The binder, an antibody Fv, covered a surface of bacterial serine acetyltransferase made mostly of loops, where prolines lay among lysines, aspartates and asparagines, with a few strand residues alongside. All structures and binding effects described here were computed rather than measured, and they may be mistaken.

Target sequence: MNVYKWYKVSRVLYEWKIPFIPGFITYLIRFIFGCYIPFSARIGKRTTLGYGGLGIVIHRRAIIGDNCIINAGVTIGGTSKKNNVPKLGDKVYVGTGAKILGPVSIGNNVVIGANAVVLKDIPDNCMVVGIPAKIVKTDINIDNYL

Starting binder: VH: QVQLQESGPGLVAPSQSLSITCTVSGFSLTSYRVNWVRQPPGKGLEWLGMIYETGYISYNSALKSRLSISKDNSKSQVFLKMNSLHTDDTARYYCARQDITKSDYWGQGTTLTVSS VL: DIVLTQSPASLSASVGETVTITCRASGNIEGLVAWYQQKQGKSPQLLVYYNKKLFDGVPSRFSGSGSGTQYSLKINSLQPEDFGSYYCQHTYDLPTTFGGGTKLEIK

In silico complex, binder last:
């Protein structure tokens, strides 16, 4: 069962301006898969929600690019303020349990280590680990990590 | 072709308000941030604030009480407003396209003179 | 706030010489430094970003180096068109601040 496909149905219906049903699908995703993947978040093509999305929480206005891997237990969240939301580029690997919090932008071809806490912007082509996340490698070849 | 162009009033009296428009082309405001930077005559660059592609806004803390930044994605325009002008606000005002590591394209700048 | 201190404040050199401009940060900025050239009466132009990456169209005689809190812009084989002011900027966190500038004068 593919949680991204459930999200995508909810997203398409939302874009068609169908009332209530997108929210109901988001509720069903939460009940069935144990994750919060709202219809209002923008999640790009070929992005994988690992382990059926288990424990993933995505902000209702988050932006996630194409060809990403979002592993179990990941939080992509903002603060209570409007527009204080994360944006991820393309080909971003988010390790299990990582937290990406606040108005941060993650570039393309980025690896975020398991349980890392990302509180600032992360440039293209790098690996970050730790709490708070620090850049530990640059100019990485993302294919070595996917 | 990426371009940014500032337009503003040129001359403003003290205690009045400044409004500058940055019109961009060749890129989307939903994909890039825009910085506002000023340069007083004969002095260095001072960061004023930034509006993120998501609409989040960060201001220079020293000027925050007087600054307002906004944008209209559909018109490709970014707006800077500054209230309670002083003669010290006399400077050339720039908008620049920003990503995570760089301000790669700058407007030509518009000069503001604050004088009675 | 992270403060960037540039040195020297001004510099005179002859065509063909190699010059180095230094930018010291008050805290570790993890290589998130960009360098700009500004000619008299013109807007700043990006030269180098993320410490060592050369912006498109910028001559290879420009190079960046450094780590931690100390960063440098090196200009090999100085040309007449390199006259102007140079600024460093960090993009490590907010506010993104600029160095005080270095005025490069050609003898």
């Amino acid at each position: 069962m593919n949680v991204y496909k459930w999200y995508k149905v909810s997203r398409v219906l939302y874009e068609w301006k169908i009332p209530f049903i997108p929210g109901f699908i988001t509720y069903l995703i939460r009940f069935i898969f144990g994750c919060y993947i709202p219809f209002s978040a923008r999640i790009g093509k070929r992005t994988t929600l690992g382990y059926g999305g288990l424990g993933i929480v995505i902000h209702r206005r988050a932006i996630i690019g194409d060809n990403c891997i979002i592993n179990a237990g990941v939080t992509i969240g903002g603060t209570s303020k409007k527009n204080n939301v994360p944006k991820l580029g393309d080909k971003v690997y988010v390790g299990t349990g990582a937290k990406i919090l606040g108005p941060v932008s993650i570039g393309n071809n980025v690896v975020i280590g398991a349980n890392a806490v990302v509180l600032k912007d992360i440039p293209d082509n790098c690996m970050v680990v730790g709490i708070p996340a620090k850049i530990v490698k640059t100019d990485i070849n993302i294919d070595n990590y996917l | 072709q990426v371009q940014l162009q500032e337009s503003g009033p040129g001359l403003v009296a003290p205690s009045q308000s400044l409004s500058i428009t940055c019109t961009v082309s060749g890129f989307s405001l939903t994909s890039y941030r825009v910085n506002w930077v000023r340069q007083p005559p004969g002095k260095g660059l001072e960061w004023l604030g930034m509006i993120y592609e998501t609409g989040y806004i960060s201001y220079n803390s020293a000027l925050k009480s007087r600054l307002s930044i906004s944008k209209d994605n559909s018109k490709s325009q970014v707006f800077l407003k500054m209230n309670s002008l002083h003669t010290d606000d006399t400077a050339r005002y720039y908008c620049a396209r920003q990503d995570i590591t760089k301000s790669d394209y700058w407007g030509q700048g518009t000069t503001l003179t604050v004088s009675s | 706030d992270i403060v960037l201190t540039q040195s020297p404040a001004s510099l005179s050199a002859s065509v063909g010489e190699t010059v180095t401009i230094t930018c010291r940060a008050s805290g570790n900025i993890e290589g998130l430094v960009a360098w700009y050239q500004q000619k008299q009466g013109k807007s700043p132009q990006l030269l180098v970003y993320y410490n060592k990456k050369l912006f498109d169209g910028v001559p290879s005689r420009f190079s960046g180096s450094g780590s931690g809190t100390q960063y440098s812009l090196k200009i090999n084989s100085l040309q007449p068109e390199d006259f102007g002011s140079y600024y460093c900027q960090h993009t490590y966190d907010l506010p993104t601040t600029f160095g005080g500038g270095t005025k490069l004068e050609i003898k």

Numbering runs sequentially along each chain, not by an antibody scheme. Binder residues are marked VH or VL, and unmarked residues belong to the target. Each variant was made from the best design so far, the incumbent.

## Variant 1: VH 54

VH threonine 54, in CDR-H2, was mutated to tryptophan. The threonine had rested against Val85 and hydrogen-bonded to the Asn83 backbone. With tryptophan in place, predicted binding was far weaker than for the starting design, which remained the incumbent. No reliable pose emerged, so the contacts could not explain the loss.

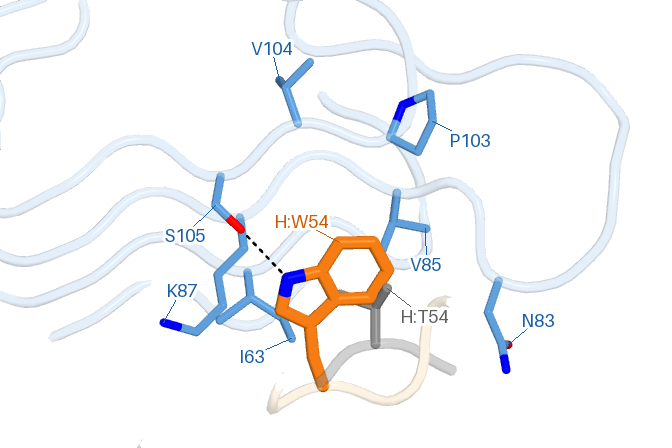
VH threonine 54 (gray, as for all old side chains) to tryptophan (orange, as for all new ones), with target residues in blue, including Asn83, Val85 and Lys87. The close-ups each come from a single predicted structure, whose polar contacts are dashed; a bond that most other predictions lack is treated as absent in the text.

## Variant 2: VH 52, VL 50 and 92

Three mutations came together: VH tyrosine 52 to phenylalanine, VL tyrosine 50 to valine and VL tyrosine 92 to tryptophan. The first tyrosine had grazed Pro103 and Asp121, the second had lain against Pro123, and the third against Lys120. Relative to the incumbent, the variant was predicted to bind far worse and was dropped. Its placement was uncertain, and no single mutation could be blamed.

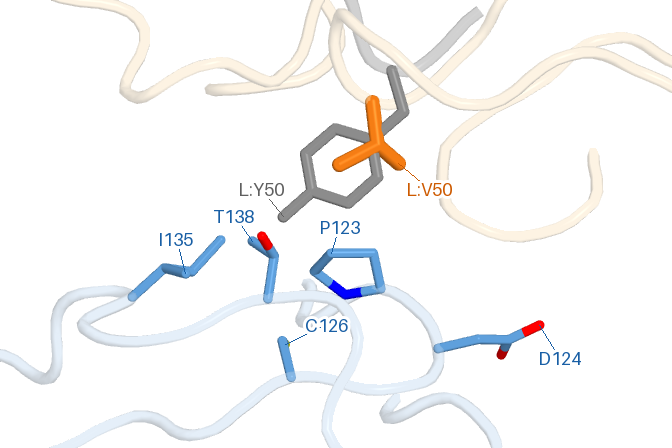
VL tyrosine 50 to valine, near Pro123, Ile135 and Thr138.

## Variant 3: VH 100

VH isoleucine 100, which nestled against Ser105, Asp121, Ile122 and Pro123 from CDR-H3, became arginine. When this mutation was introduced, modelled binding declined sharply, and isoleucine stayed. There was no dependable structure, but a long, charged side chain plausibly fitted poorly where a compact, nonpolar one had sat.

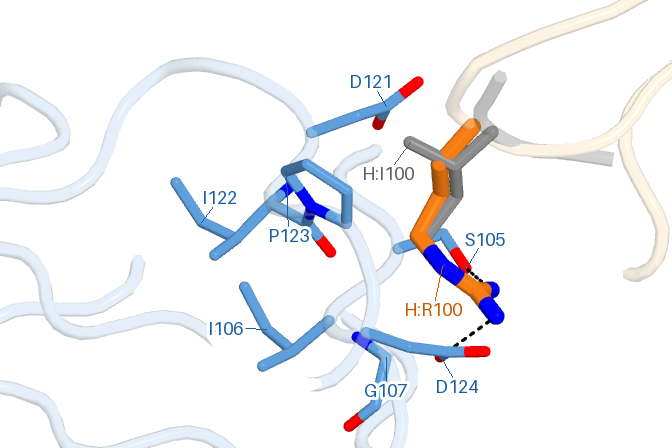
VH isoleucine 100 to arginine, near Ser105, Asp121 and Pro123.

## Variant 4: VH 56

VH tyrosine 56 was mutated to isoleucine. Its ring had covered Asn83, Asn84 and Pro103. With isoleucine there, computed binding was much weaker, and the incumbent stood. The variant found no convincing pose; perhaps a short, branched side chain could not replace a flat ring spanning two target loops.

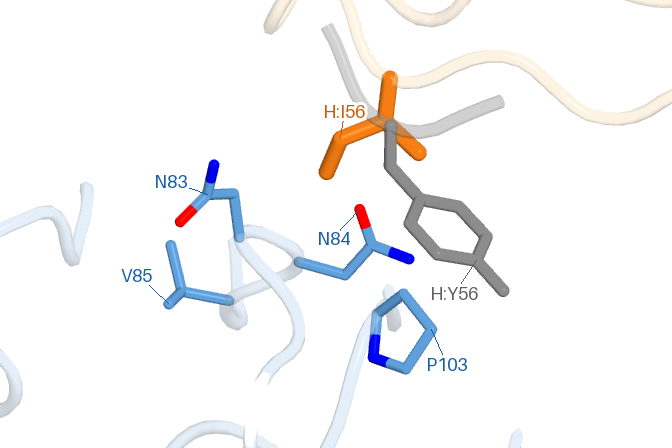
VH tyrosine 56 to isoleucine, near Asn83, Asn84 and Pro103.

## Variant 5: VH 56 and 100, VL 50

This variant took VH tyrosine 56 to histidine, VH isoleucine 100 to leucine and VL tyrosine 50 to histidine. The first position had touched the asparagine pair and Pro103, while the others shared Pro123. Relative to the incumbent, it was expected to bind far worse and was set aside. It could not be placed reliably. Smaller rings or altered branching may have loosened the packing.

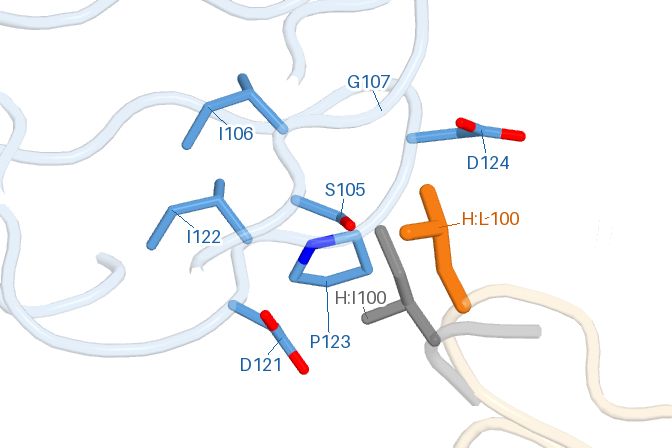
VH isoleucine 100 to leucine, laid onto the earlier design's pose near Ser105, Asp121 and Pro123.

## Variant 6: VH 30 and 56, VL 50

The mutations were VH threonine 30 to isoleucine, VH tyrosine 56 to asparagine and VL tyrosine 50 to arginine. The threonine had only brushed Lys87, whereas the tyrosines had covered Pro103 and Pro123, respectively. When these were introduced, predicted binding fell steeply, and none was kept. No trustworthy pose resulted. Aromatic rings stack well on prolines, so losing two such pairings was a possible cause.

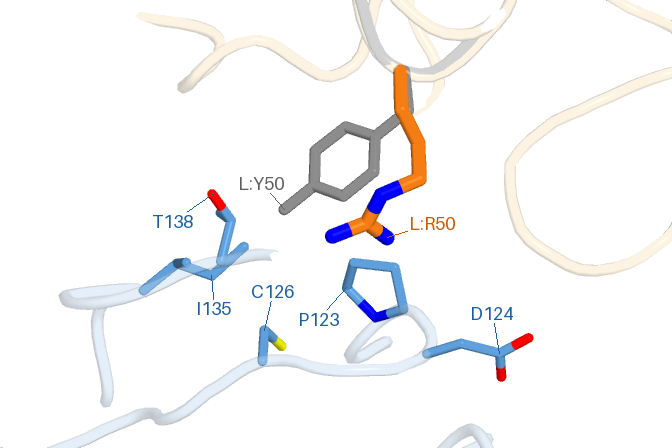
VL tyrosine 50 to arginine, laid onto the earlier design's pose near Pro123 and Asp124.

## Variant 7: VL 92

VL tyrosine 92, which leaned on Lys120 from CDR-L3, became arginine. With arginine in place, predicted binding was stronger, and this variant became the incumbent.

The arginine still lay against Lys120, despite their like charges, and added a hydrogen bond to the Asp121 backbone. Lys120 switched its salt bridge from VL Glu30 to VL Asp93, and VL Glu30 hydrogen-bonded to the Ile135 backbone. These gains apparently outweighed both the repulsion and a lost hydrogen bond between VH Glu53 and Ser105.

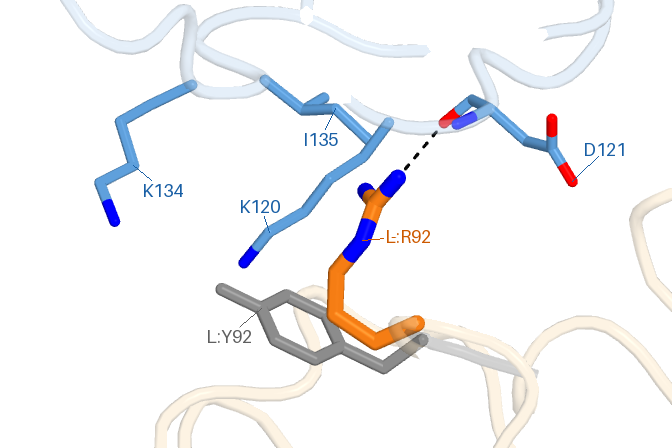
VL tyrosine 92 to arginine, near Lys120, Asp121 and Ile135.

## Variant 8: VH 53, 54 and 58

VH glutamate 53 went to aspartate, VH threonine 54 to tryptophan and VH serine 58 to alanine. The glutamate had lain along Lys87 in a salt bridge, the threonine had touched Val85, and the serine had made no lasting contact. Relative to the incumbent, the variant was predicted to bind better, and all three mutations were carried forward.

The aspartate kept the salt bridge. The tryptophan spread over Asn83, Lys87 and Pro103 and hydrogen-bonded to the Asn83 backbone, while the VH Gly55 backbone also bonded to Asn83. The same tryptophan had fared badly in variant 1, so context seemed to matter. The shorter neighbouring acid may have made room, although VH Ala58 and VL Arg92 also differed.

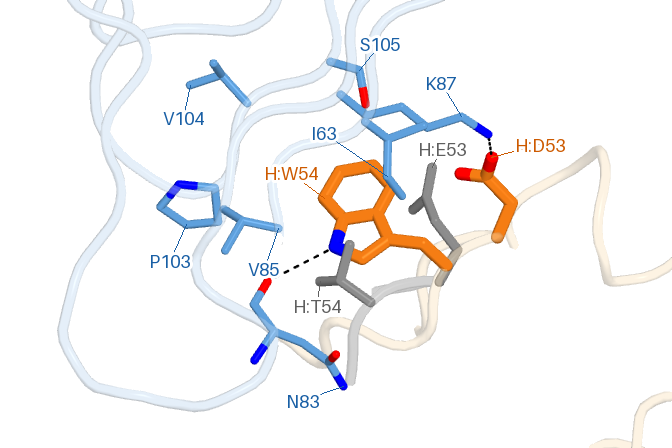
VH threonine 54 to tryptophan and VH glutamate 53 to aspartate, near Asn83, Lys87 and Pro103.

## Variant 9: VH 101 and 102, VL 33

This variant combined VH threonine 101 to asparagine, VH lysine 102 to isoleucine and VL valine 33 to isoleucine. The threonine had skimmed Pro123, and the others had no consistent target contact. When the three entered the incumbent, computed binding declined greatly, so they were discarded. The pose was too uncertain to show why.

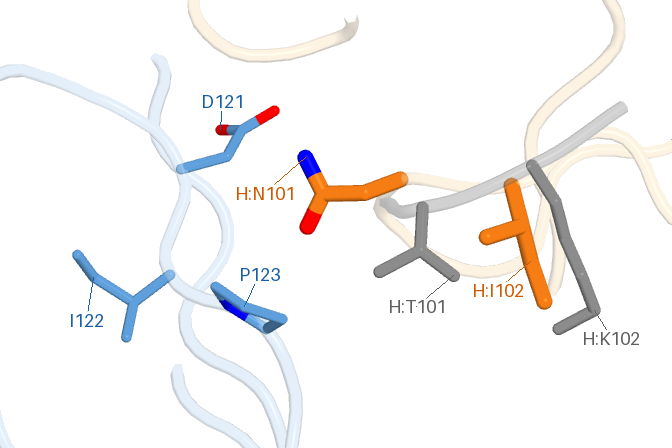
VH threonine 101 to asparagine and VH lysine 102 to isoleucine, near Asp121, Ile122 and Pro123.

## Variant 10: VH 101

VH threonine 101, at the edge of Pro123, was next mutated to asparagine alone. With this one change, predicted binding was far weaker, and threonine was retained. Asparagine touched Pro123 just as lightly, but neighbouring VH Ile100 lost its contact with Asp121. The branched threonine may have helped shape CDR-H3, and its loss could have been enough to sink variant 9.

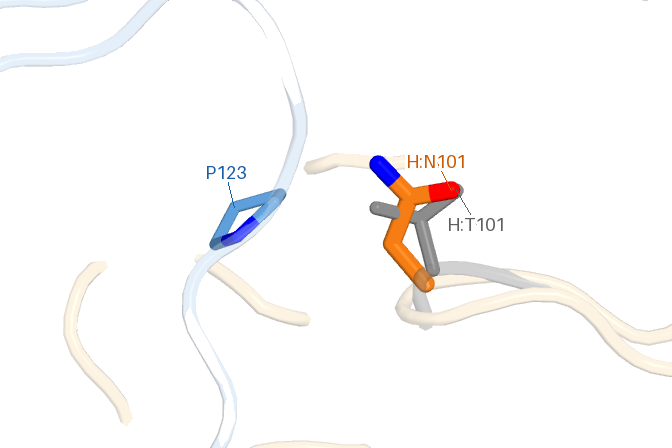
VH threonine 101 to asparagine, beside Pro123.

## Variant 11: VH 99 and 103, VL 33

The mutations were VH aspartate 99 to proline, VH serine 103 to threonine and VL valine 33 to isoleucine. None of the old residues had steadily touched the target. Relative to the incumbent, the variant was expected to bind better, and it took over.

The new residues made no steady contact either. Elsewhere, VH Tyr52 settled against Asp121 and hydrogen-bonded to it, and VH Trp54 reached Val104, while VH Arg33 lost its hydrogen bond to Ser105. The benefit was probably indirect, perhaps through proline stiffening CDR-H3, but no mutation was tested alone.

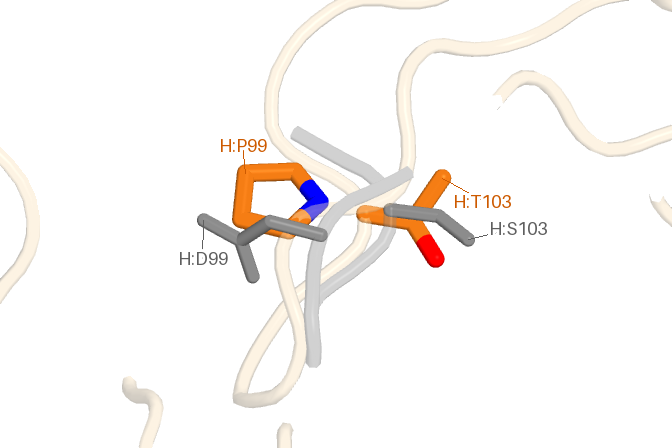
VH aspartate 99 to proline and VH serine 103 to threonine, with no target residue close enough to draw.

## Variant 12: VH 99 and 101, VL 92

VH proline 99 went to lysine, VH threonine 101 to asparagine and VL arginine 92 back to tyrosine. The proline had no regular target partner, the threonine by now rested on Pro123, and the arginine had engaged Lys120 and the Asp121 backbone. When these were introduced, modelled binding dropped heavily, and the incumbent stayed.

Lysine made no steady contact, asparagine only grazed Pro123, and tyrosine met Lys120 without the backbone bond. VH Tyr52 let go of Asp121 and VH Trp54 of Ile63, although some starting contacts returned. Variants 7 and 10 suggested that both the tyrosine and the asparagine contributed to the loss.

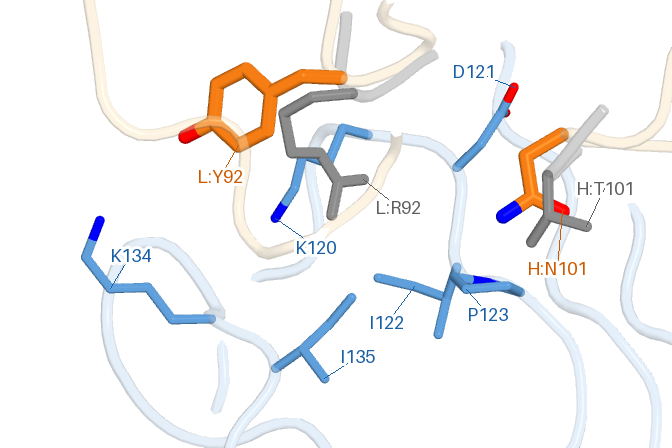
VL arginine 92 to tyrosine and VH threonine 101 to asparagine, near Lys120, Asp121 and Pro123.

## Variant 13: VH 30 and 52, VL 53

This variant took VH threonine 30 to isoleucine, VH tyrosine 52 to leucine and VL lysine 53 to arginine. The threonine had brushed Lys87, the tyrosine had contacted Ser105 and Asp121, and the lysine had paired with Asp139. With these in place, predicted binding was much weaker, and none was adopted. No clear pose emerged. Leucine's inability to hydrogen-bond to Asp121 was one possible cause.

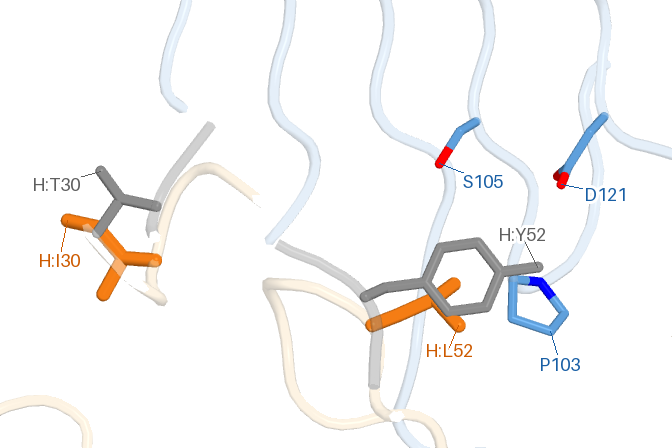
VH tyrosine 52 to leucine and VH threonine 30 to isoleucine, with Pro103, Ser105 and Asp121.

## Variant 14: VH 54 and 101, VL 30

VH tryptophan 54 and VH threonine 101 each became serine, and VL glutamate 30 became aspartate. The tryptophan had covered Ile63, Asn83, Lys87 and Pro103 through Ser105; the threonine had touched Pro123, and the glutamate Lys134 and Ile135. Relative to the incumbent, the variant was computed to bind far worse and was rejected. Its position was unresolved, but every side chain had shrunk, so lost reach and packing seemed likely.

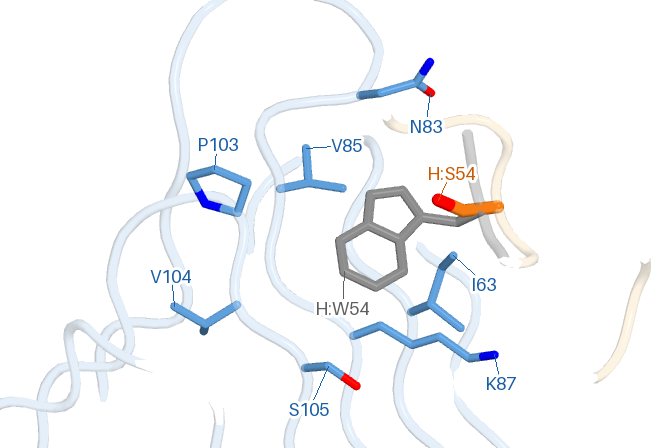
VH tryptophan 54 to serine, laid onto the earlier design's pose near Ile63, Asn83 and Pro103.

## Variant 15: VH 52 and 56, VL 32

The mutations were VH tyrosine 52 to valine, VH tyrosine 56 to aspartate and VL leucine 32 to isoleucine. The first ring had met Ser105 and Asp121, the second the asparagine pair and Pro103, and the leucine Ile135. When they were introduced, predicted binding declined severely, leaving the incumbent unchanged. Without a credible pose, the removal of two aromatic rings was only a suspected cause.

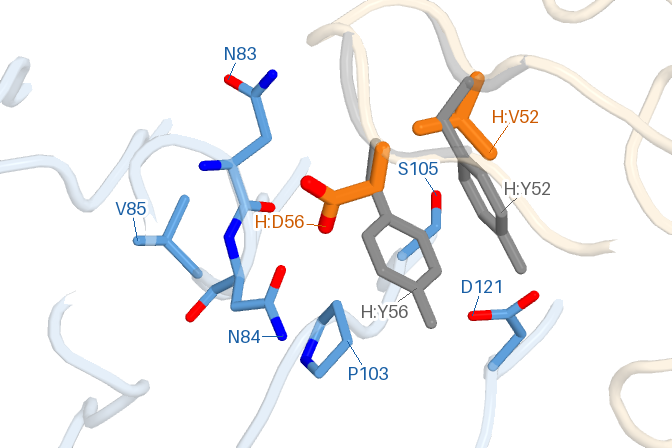
VH tyrosine 56 to aspartate and VH tyrosine 52 to valine, laid onto the earlier design's pose near Asn83, Pro103 and Asp121.

## Variant 16: VH 56

VH tyrosine 56, still lying across Asn83, Asn84 and Pro103, became methionine. With methionine in place, expected binding was far weaker, and tyrosine stayed. Methionine reached only Pro103. VH Trp54 also lost Pro103 and Val104, and VH Ile100 lost Ser105, suggesting that the ring both covered the asparagines and helped seat the wider interface.

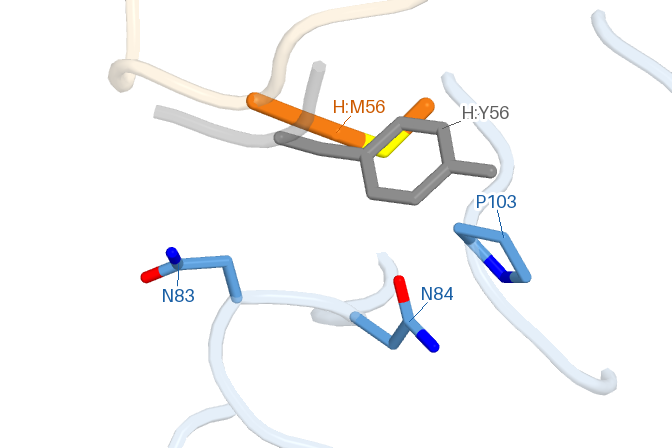
VH tyrosine 56 to methionine, near Asn83, Asn84 and Pro103.

## What the target wanted

The best design was variant 11, predicted to bind far better than the start. It carried VH Asp53, VH Trp54, VH Ala58, VH Pro99, VH Thr103, VL Ile33 and VL Arg92.

Final binder: VH: QVQLQESGPGLVAPSQSLSITCTVSGFSLTSYRVNWVRQPPGKGLEWLGMIYDWGYIAYNSALKSRLSISKDNSKSQVFLKMNSLHTDDTARYYCARQPITKTDYWGQGTTLTVSS VL: DIVLTQSPASLSASVGETVTITCRASGNIEGLIAWYQQKQGKSPQLLVYYNKKLFDGVPSRFSGSGSGTQYSLKINSLQPEDFGSYYCQHTRDLPTTFGGGTKLEIK

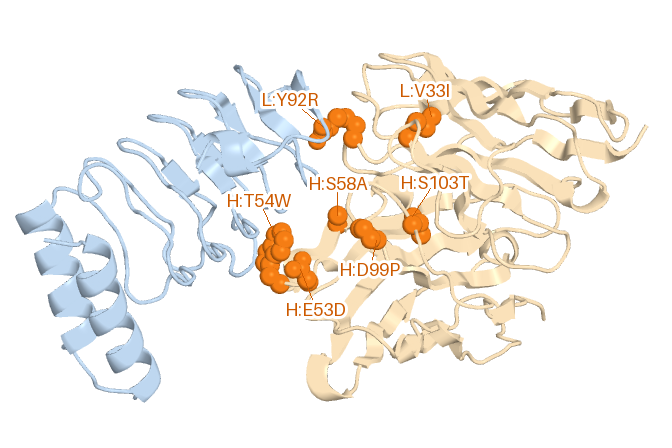
The whole final complex, with the target pale blue, the binder pale orange and side chains that differ from the start as orange spheres.

The predictions favored an aromatic CDR-H2, with VH Tyr56 over the asparagine pair and Pro103, VH Tyr52 bonded to Asp121, and VH Trp54 in the company of its accompanying mutations. Around Pro123 they favored branched VH Ile100 and VH Thr101. VL Tyr50 also packed there, though it was never changed alone. At VL 92 they preferred arginine, which reached the Asp121 backbone. Salt bridges completed the modelled interface: VH Arg33 with Asp121, VH Asp53 with Lys87, VL Lys53 with Asp139 and VL Asp93 with Lys120.

The clearest things to avoid, by these predictions, were a non-aromatic residue at VH 56, arginine at VH 100, asparagine at VH 101, and tryptophan added alone at VH 54 of the starting design.